User: The target is a bacterial HEPN domain-containing protein: MPEKYNKNRMKPEIKFDVKKTIKYWLEGAEYDIEVADTMFEGGKYPYALFMSHLALEKLLKSLVVEATGNHAPYTHSLPLLAEKTSLNIPKKTKKDLARFMEFHFEARYPNDQMKFYKKCSKAFASRNLRKIKEVFEWLKKQ

The starting design is a 67-residue minibinder: MTALELAKKMSNESLFDFVMFLAIQAYPEDREGFEEKLQKVETMDPESQRKTLLKFVEKLLKILEKQ

Backbone model:
Amino acid sequence: MPEKYNKNRMKPEIKFDVKKTIKYWLEGAEYDIEVADTMFEGGKYPYALFMSHLALEKLLKSLVVEATGNHAPYTHSLPLLAEKTSLNIPKKTKKDLARFMEFHFEARYPNDQMKFYKKCSKAFASRNLRKIKEVFEWLKKQ
Amino acid sequence: MTALELAKKMSNESLFDFVMFLAIQAYPEDREGFEEKLQKVETMDPESQRKTLLKFVEKLLKILEKQ
């Protein structure tokens, strides 16, 4: 029994609807990228980058469901999710996905988390949000 | 807009992840204690989940903004 099953979505456990699940992840991704923009405009740079990572994660999960016909794995790893999509992802985009992992820190030591928070200037966040949006839009077209 | 006002735009799913993101920063030595709190919230209906998650966000943001 997975301890991390997320009942907060209230999904039926005995039926798996591929099309609804793809739509769920895709709509969540589009919503989260808009929240990231709003957070950036509000000067909340670490939160904007965190939300933009969540948006990419959800978009990749929608693509994994589409490619496999199964639930996406429970992971925050953008490179792992990208691998499972069956897409021919350019080497540069794979490197960017690995680099974006910095924005979602869940298992890091507290010291590493504070370093991220302090490096999130407007310039740093603007540059990385732009790169994330380029990858996001490329993925959406696939 | 405040960070709390922006959090009110998030879905419940994203709020779970956001609360954990904030909690790790606010309570770096009690990560497992907060994970247990969120597991209890997962058993609630969606409206109760949302109210509870937003209360956590408000509390955690106040802690972080005082540091």

Where does it sit?

Advisor: It lies against a mostly helical surface. Phe18 and Phe21, in the binder's second helix, meet target Tyr47 and Phe50, while binder Ser14 hydrogen-bonds to target Asp32 and Lys58. The binder's first helix runs past target Tyr31, Thr38 and Met39. All structures and effects described here are computed predictions, with no binding measurements behind them.

User: What does the first step, glutamine 25 to arginine in the binder's second helix, do?

Advisor: Predicted affinity increases. Gln25 rests against target Gln113, whereas Arg25 lies against target Tyr117. Binder Phe21 also gains contact with that tyrosine and a backbone hydrogen bond to target Gln113. Arginine's flat, charged end suits aromatic rings, which may explain the gain. Arg25 is carried forward.

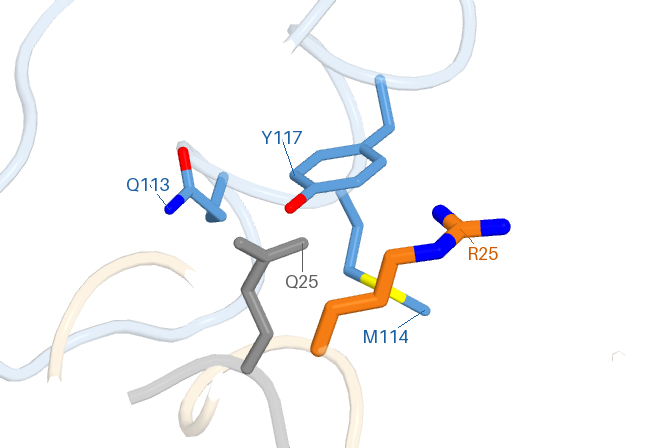
Glutamine 25 (gray) to arginine (orange), with target Gln113, Met114 and Tyr117 in blue. The close-ups each come from a single predicted structure, whose polar contacts are dashed; only those that persist from model to model count as bonds in the text.

User: What about glutamate 13 to tyrosine together with serine 14 to arginine?

Advisor: Computed binding goes down sharply, and the binder can no longer be placed reliably. Before the change, Glu13 touches target Trp25, and Ser14 bonds to target Asp32 and Lys58. A long, positive arginine may fit poorly beside that lysine, but the tyrosine could also be responsible. Neither is kept.

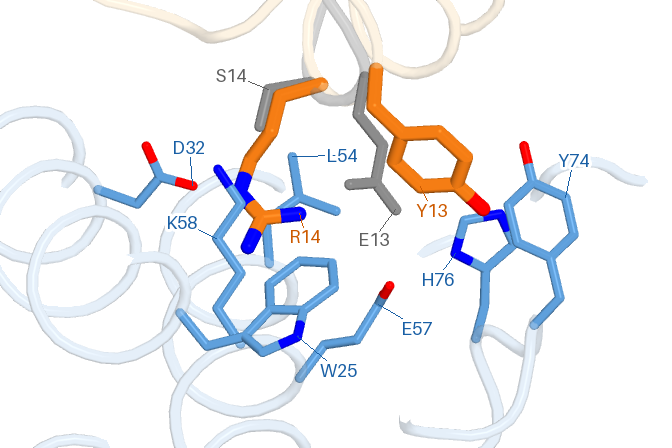
Glutamate 13 to tyrosine and serine 14 to arginine, overlaid on the earlier pose near target Trp25, Asp32 and Lys58.

User: And phenylalanine 21 to leucine?

Advisor: This is expected to hurt badly. Phe21 nestles among target Pro46, Tyr47, Phe50, Gln113, Phe116 and Tyr117, and with leucine no dependable arrangement emerges. A smaller, branched side chain probably cannot fill this aromatic pocket, so Phe21 stays.

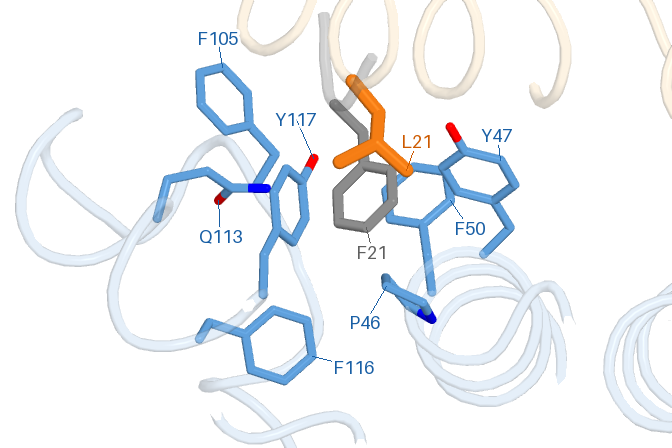
Phenylalanine 21 to leucine, among target Tyr47, Phe50, Phe116 and Tyr117.

User: How does isoleucine 24 to leucine fare?

Advisor: Predicted affinity is about unchanged. This second-helix position trades target Pro110 and Gln113 for Phe105, and binder Asp17 picks up target Phe50. The exchange appears to be even, and Ile24 remains.

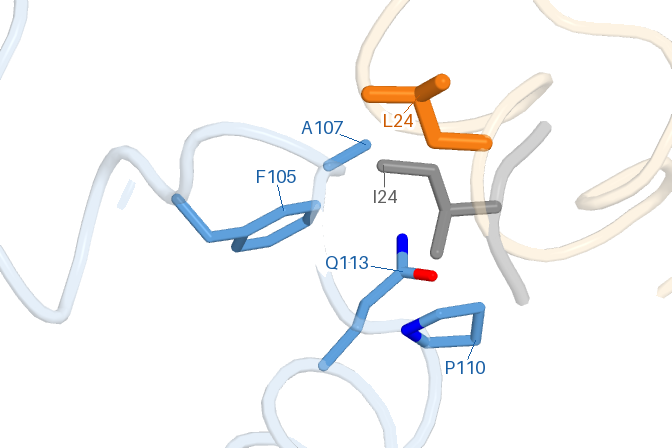
Isoleucine 24 to leucine, near target Phe105, Pro110 and Gln113.

User: In the first helix, what happens with leucine 6 to arginine?

Advisor: Predicted affinity decreases steeply. Leu6 leans on target Thr38, while the arginine variant has no trustworthy placement. Repulsion from nearby target Lys44 is one possible cause. The substitution is dropped.

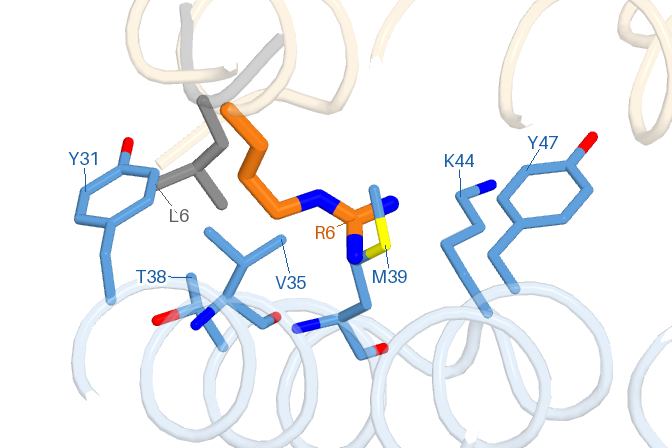
Leucine 6 to arginine, overlaid on the earlier pose beside target Thr38, Met39 and Lys44.

User: And leucine 6 to glutamate?

Advisor: Computed binding holds roughly steady. Glu6 keeps the contact with target Thr38, adds a hydrogen bond to it and reaches target Met39. The position seems to accept a negative charge far more readily than a positive one, but without a clear gain Leu6 stays.

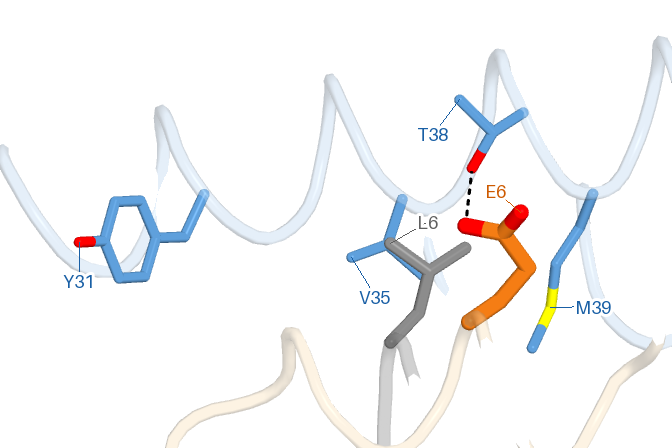
Leucine 6 to glutamate, beside target Thr38 and Met39.

User: What comes of serine 11 to arginine with glutamate 13 to aspartate?

Advisor: Computed binding goes up substantially. Ser11, in the loop between the first two helices, only grazes target Lys58. Arg11 lies against target Tyr31, although its positive charge comes close to that lysine. Position 13 leaves target Trp25 and, as the shorter aspartate, makes a hydrogen bond to target Tyr24 and a salt bridge with Lys58.

Elsewhere, binder Leu6, Lys9 and Arg25 gain contact with target Lys44, Thr38 and Gln113, respectively, while binder Phe21 loses its backbone hydrogen bond. Asp13 may offset the neighboring positive charges, but this step cannot divide the credit. Both substitutions join the best design so far.

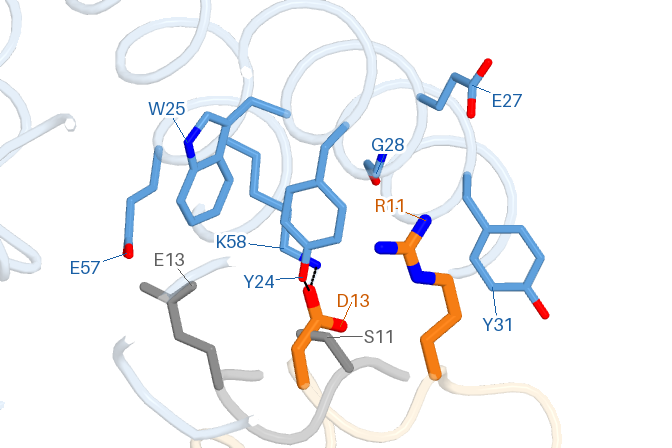
Serine 11 to arginine and glutamate 13 to aspartate, with target Tyr24, Trp25, Tyr31 and Lys58.

User: What does phenylalanine 18 to glutamate do?

Advisor: It is expected to hurt severely, and it leaves the binder's position uncertain. Phe18 sits against target Tyr47 and Phe50, where burying a charge without a partner is likely to be costly. It is not adopted.

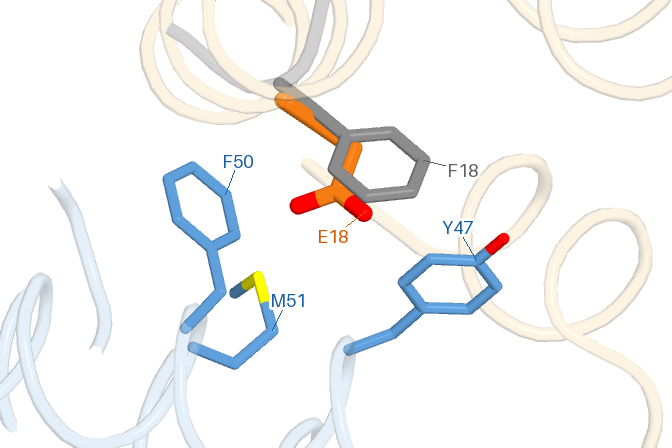
Phenylalanine 18 to glutamate, overlaid on the earlier pose by target Tyr47, Phe50 and Met51.

User: And phenylalanine 18 to leucine?

Advisor: Predicted affinity again decreases greatly. Leu18 touches target Phe50 but no longer Tyr47, and the binder shifts. Its Arg11 gains hydrogen bonding to target Tyr24, but its Ala3 loses target Lys44 and Tyr47, and its Leu6 also loses Lys44. Hydrophobicity alone appears insufficient here, so Phe18 is retained.

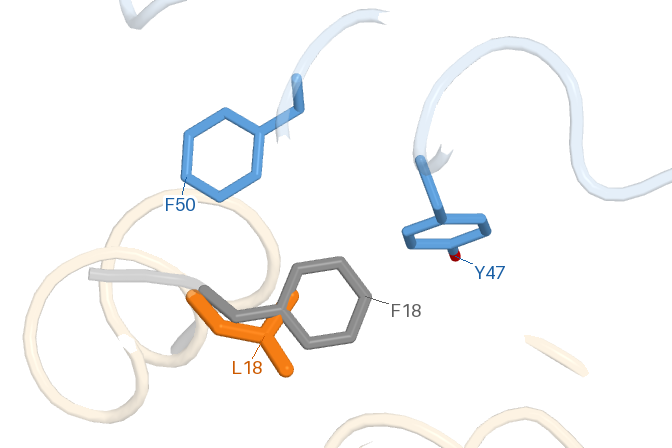
Phenylalanine 18 to leucine, against target Tyr47 and Phe50.

User: What if arginine 11 to serine is combined with arginine 25 to glutamine?

Advisor: Computed binding goes down a long way. Ser11 merely brushes target Tyr31. Gln25 still touches target Gln113 and Tyr117, but bonds to Tyr117, whereas Arg25 in this comparison bonds to Gln113. Binder Phe21 also loses target Phe116. Asp13 is still in the binder, so it apparently cannot sustain the gains alone. Both arginines stay.

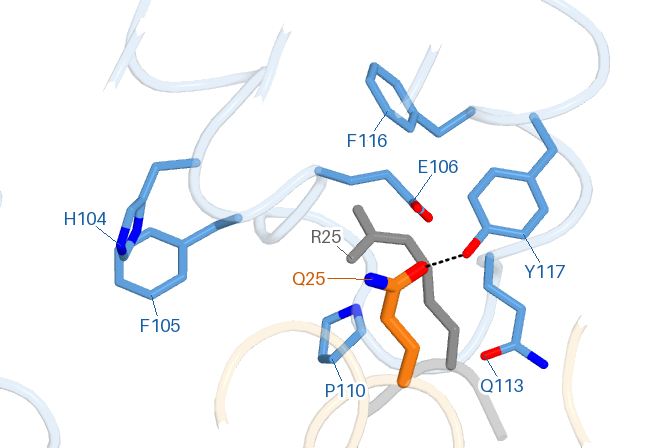
Arginine 25 to glutamine, near target Gln113, Phe116 and Tyr117.

User: Back in the first helix, how about lysine 9 to tryptophan?

Advisor: It is expected to make little difference. The backbone hydrogen bond to target Tyr31 survives, as it needs no particular side chain, while the contact with target Thr38 disappears. The large ring finds no new partner and is not kept.

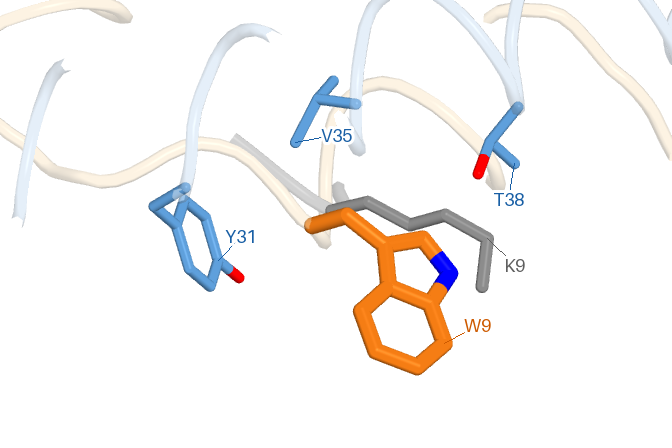
Lysine 9 to tryptophan, by target Tyr31, Val35 and Thr38.

User: And lysine 9 to leucine?

Advisor: This is expected to help. Leu9 preserves the backbone bond to target Tyr31 and the contact with Thr38, and adds target Val35. A compact hydrophobic side chain plausibly fits this patch better than lysine or tryptophan. Farther away, binder Asp17 bonds to target His76 and binder Phe21 regains its backbone bond to target Gln113, though binder Ala3 and Arg25 lose their packing against target Lys44 and Gln113, respectively. Leu9 is carried forward.

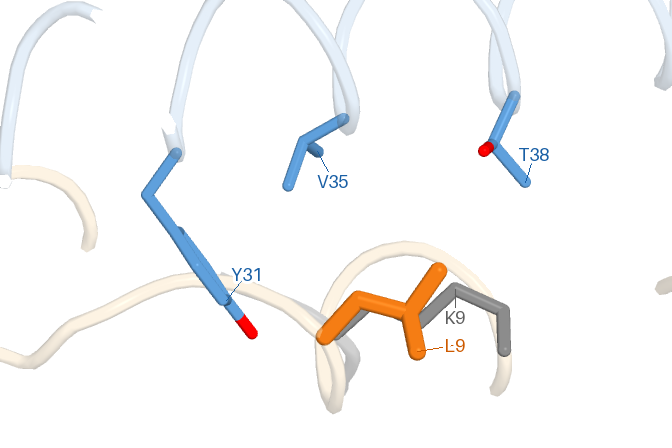
Lysine 9 to leucine, by target Tyr31, Val35 and Thr38.

User: What about threonine 2 to serine with isoleucine 24 to leucine?

Advisor: Predicted affinity stays about level. Position 2, at the binder's tip, only skims target Lys44 with either side chain. Ile24 rests on target Gln113, while Leu24 makes glancing contact with it and with Phe105. Binder Ala3 regains target Lys44, to no evident benefit. Neither substitution is kept.

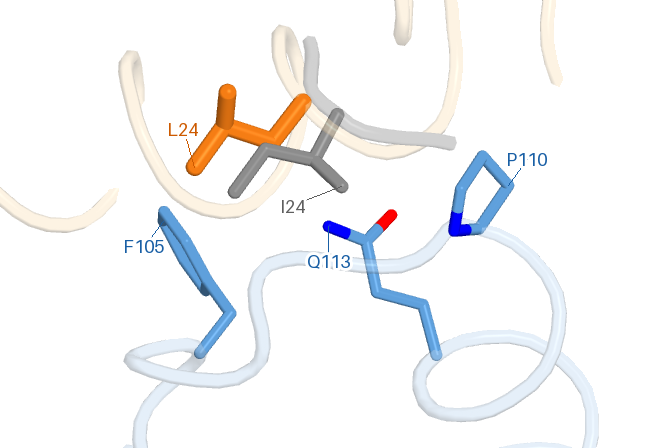
Isoleucine 24 to leucine, with target Phe105, Pro110 and Gln113.

User: And isoleucine 24 to leucine alone, on the best design so far?

Advisor: Computed binding hardly moves. Leu24 again just reaches target Phe105 and Gln113. The hydrogen bonds from binder Asp17 to target His76 and from binder Phe21 to target Gln113 vanish, which suggests that neither is decisive. Ile24 stays.

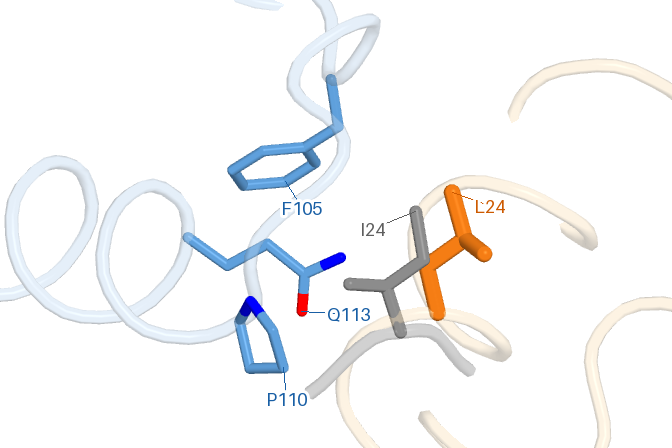
Isoleucine 24 to leucine, beside target Phe105, Pro110 and Gln113.

User: What does arginine 11 to valine do in the loop?

Advisor: Predicted affinity decreases sharply. Val11 still touches target Tyr31, and binder Arg25 gains target Gln113, but binder Asp13 loses its salt bridge to target Lys58 and binder Phe21 its backbone bond. This single substitution indicates that Arg11 matters in its own right, perhaps by holding the loop so that the salt bridge can form. Arg11 remains.

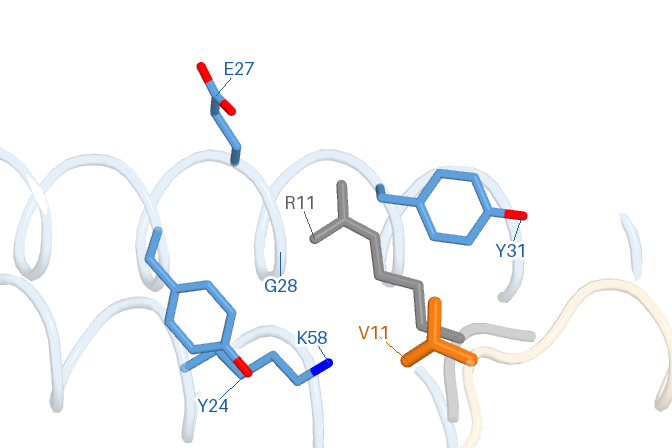
Arginine 11 to valine, near target Tyr24, Tyr31 and Lys58.

User: How does aspartate 17 to glutamate fare in the second helix?

Advisor: It is expected to be roughly neutral. Both acids touch target Leu54 and hydrogen-bond to His76. The longer Glu17 also rests against that histidine and avoids the close approach to negatively charged target Glu57, while binder Ala3 regains target Lys44. The contacts do not explain why no gain follows. Asp17 stays.

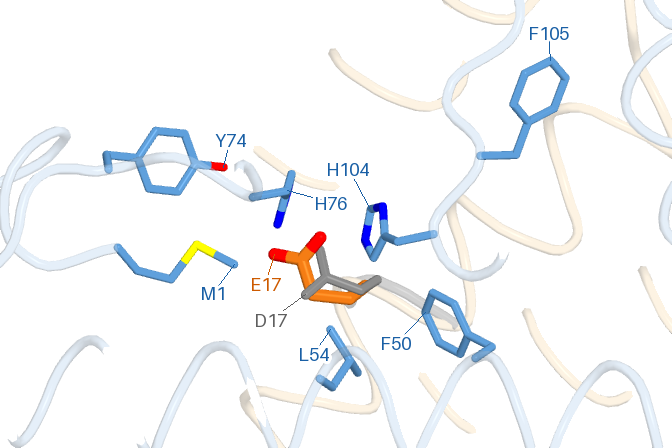
Aspartate 17 to glutamate, with target Leu54 and His76.

User: And alanine 3 to leucine, in the first helix?

Advisor: Computed binding is much the same. Leu3 keeps target Tyr47 and adds Lys44, and binder Arg25 bonds to target Tyr117. However, binder Leu9, Phe21 and Ile24 lose target Val35, Phe116 and Gln113, respectively. The gains and losses may cancel, and Ala3 is retained.

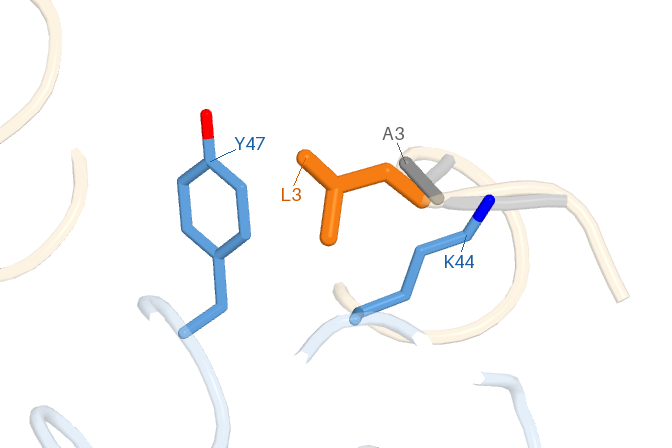
Alanine 3 to leucine, beside target Lys44 and Tyr47.

User: What happens with leucine 6 to glutamine?

Advisor: Predicted affinity decreases. Leu6 now spans target Thr38, Met39 and Lys44, whereas Gln6 keeps only Met39, and binder Ile24 loses target Gln113. Polarity alone is an unlikely cause, since glutamate is tolerated in an earlier design. Glutamine may give up leucine's packing without a negative charge to compensate near the target's lysine. Leu6 stays.

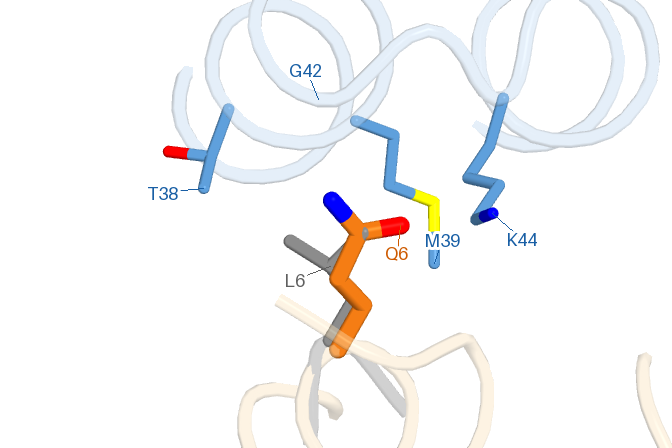
Leucine 6 to glutamine, near target Thr38, Met39 and Lys44.

User: Which design comes out best overall?

Advisor: The one combining lysine 9 to leucine, serine 11 to arginine, glutamate 13 to aspartate and glutamine 25 to arginine. Its predicted affinity is far above that of the start, and its interface is modelled with confidence.

Its sequence is: MTALELAKLMRNDSLFDFVMFLAIRAYPEDREGFEEKLQKVETMDPESQRKTLLKFVEKLLKILEKQ

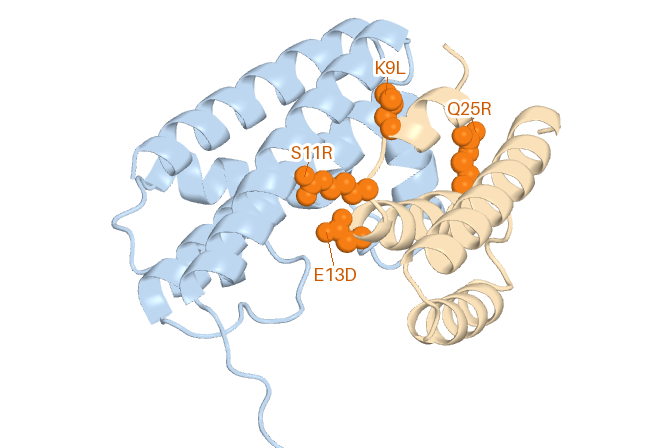
The whole final complex, with the target pale blue, the binder pale orange and the side chains that differ from the start as orange spheres.

User: What does this target want from a binder?

Advisor: The predictions favor an aromatic core, with binder Phe18 and Phe21 against target Tyr47 and Phe50. Beside it they favor short polar side chains: binder Asp13 facing target Tyr24 and Lys58, and binder Ser14 facing target Asp32 and Lys58, though neither is tested alone. Arginine is preferred at binder position 11, against target Tyr31, and at 25, against target Tyr117. In the first helix, leucine suits position 9, by target Val35 and Thr38, and position 6, where glutamate is also tolerated. The substitutions tried at binder positions 2, 3, 17 and 24 make little difference.

The predictions argue against shrinking either core phenylalanine to leucine, putting glutamate at 18, replacing Arg11 with valine, placing arginine or glutamine at 6, or making 13 and 14 bulky together.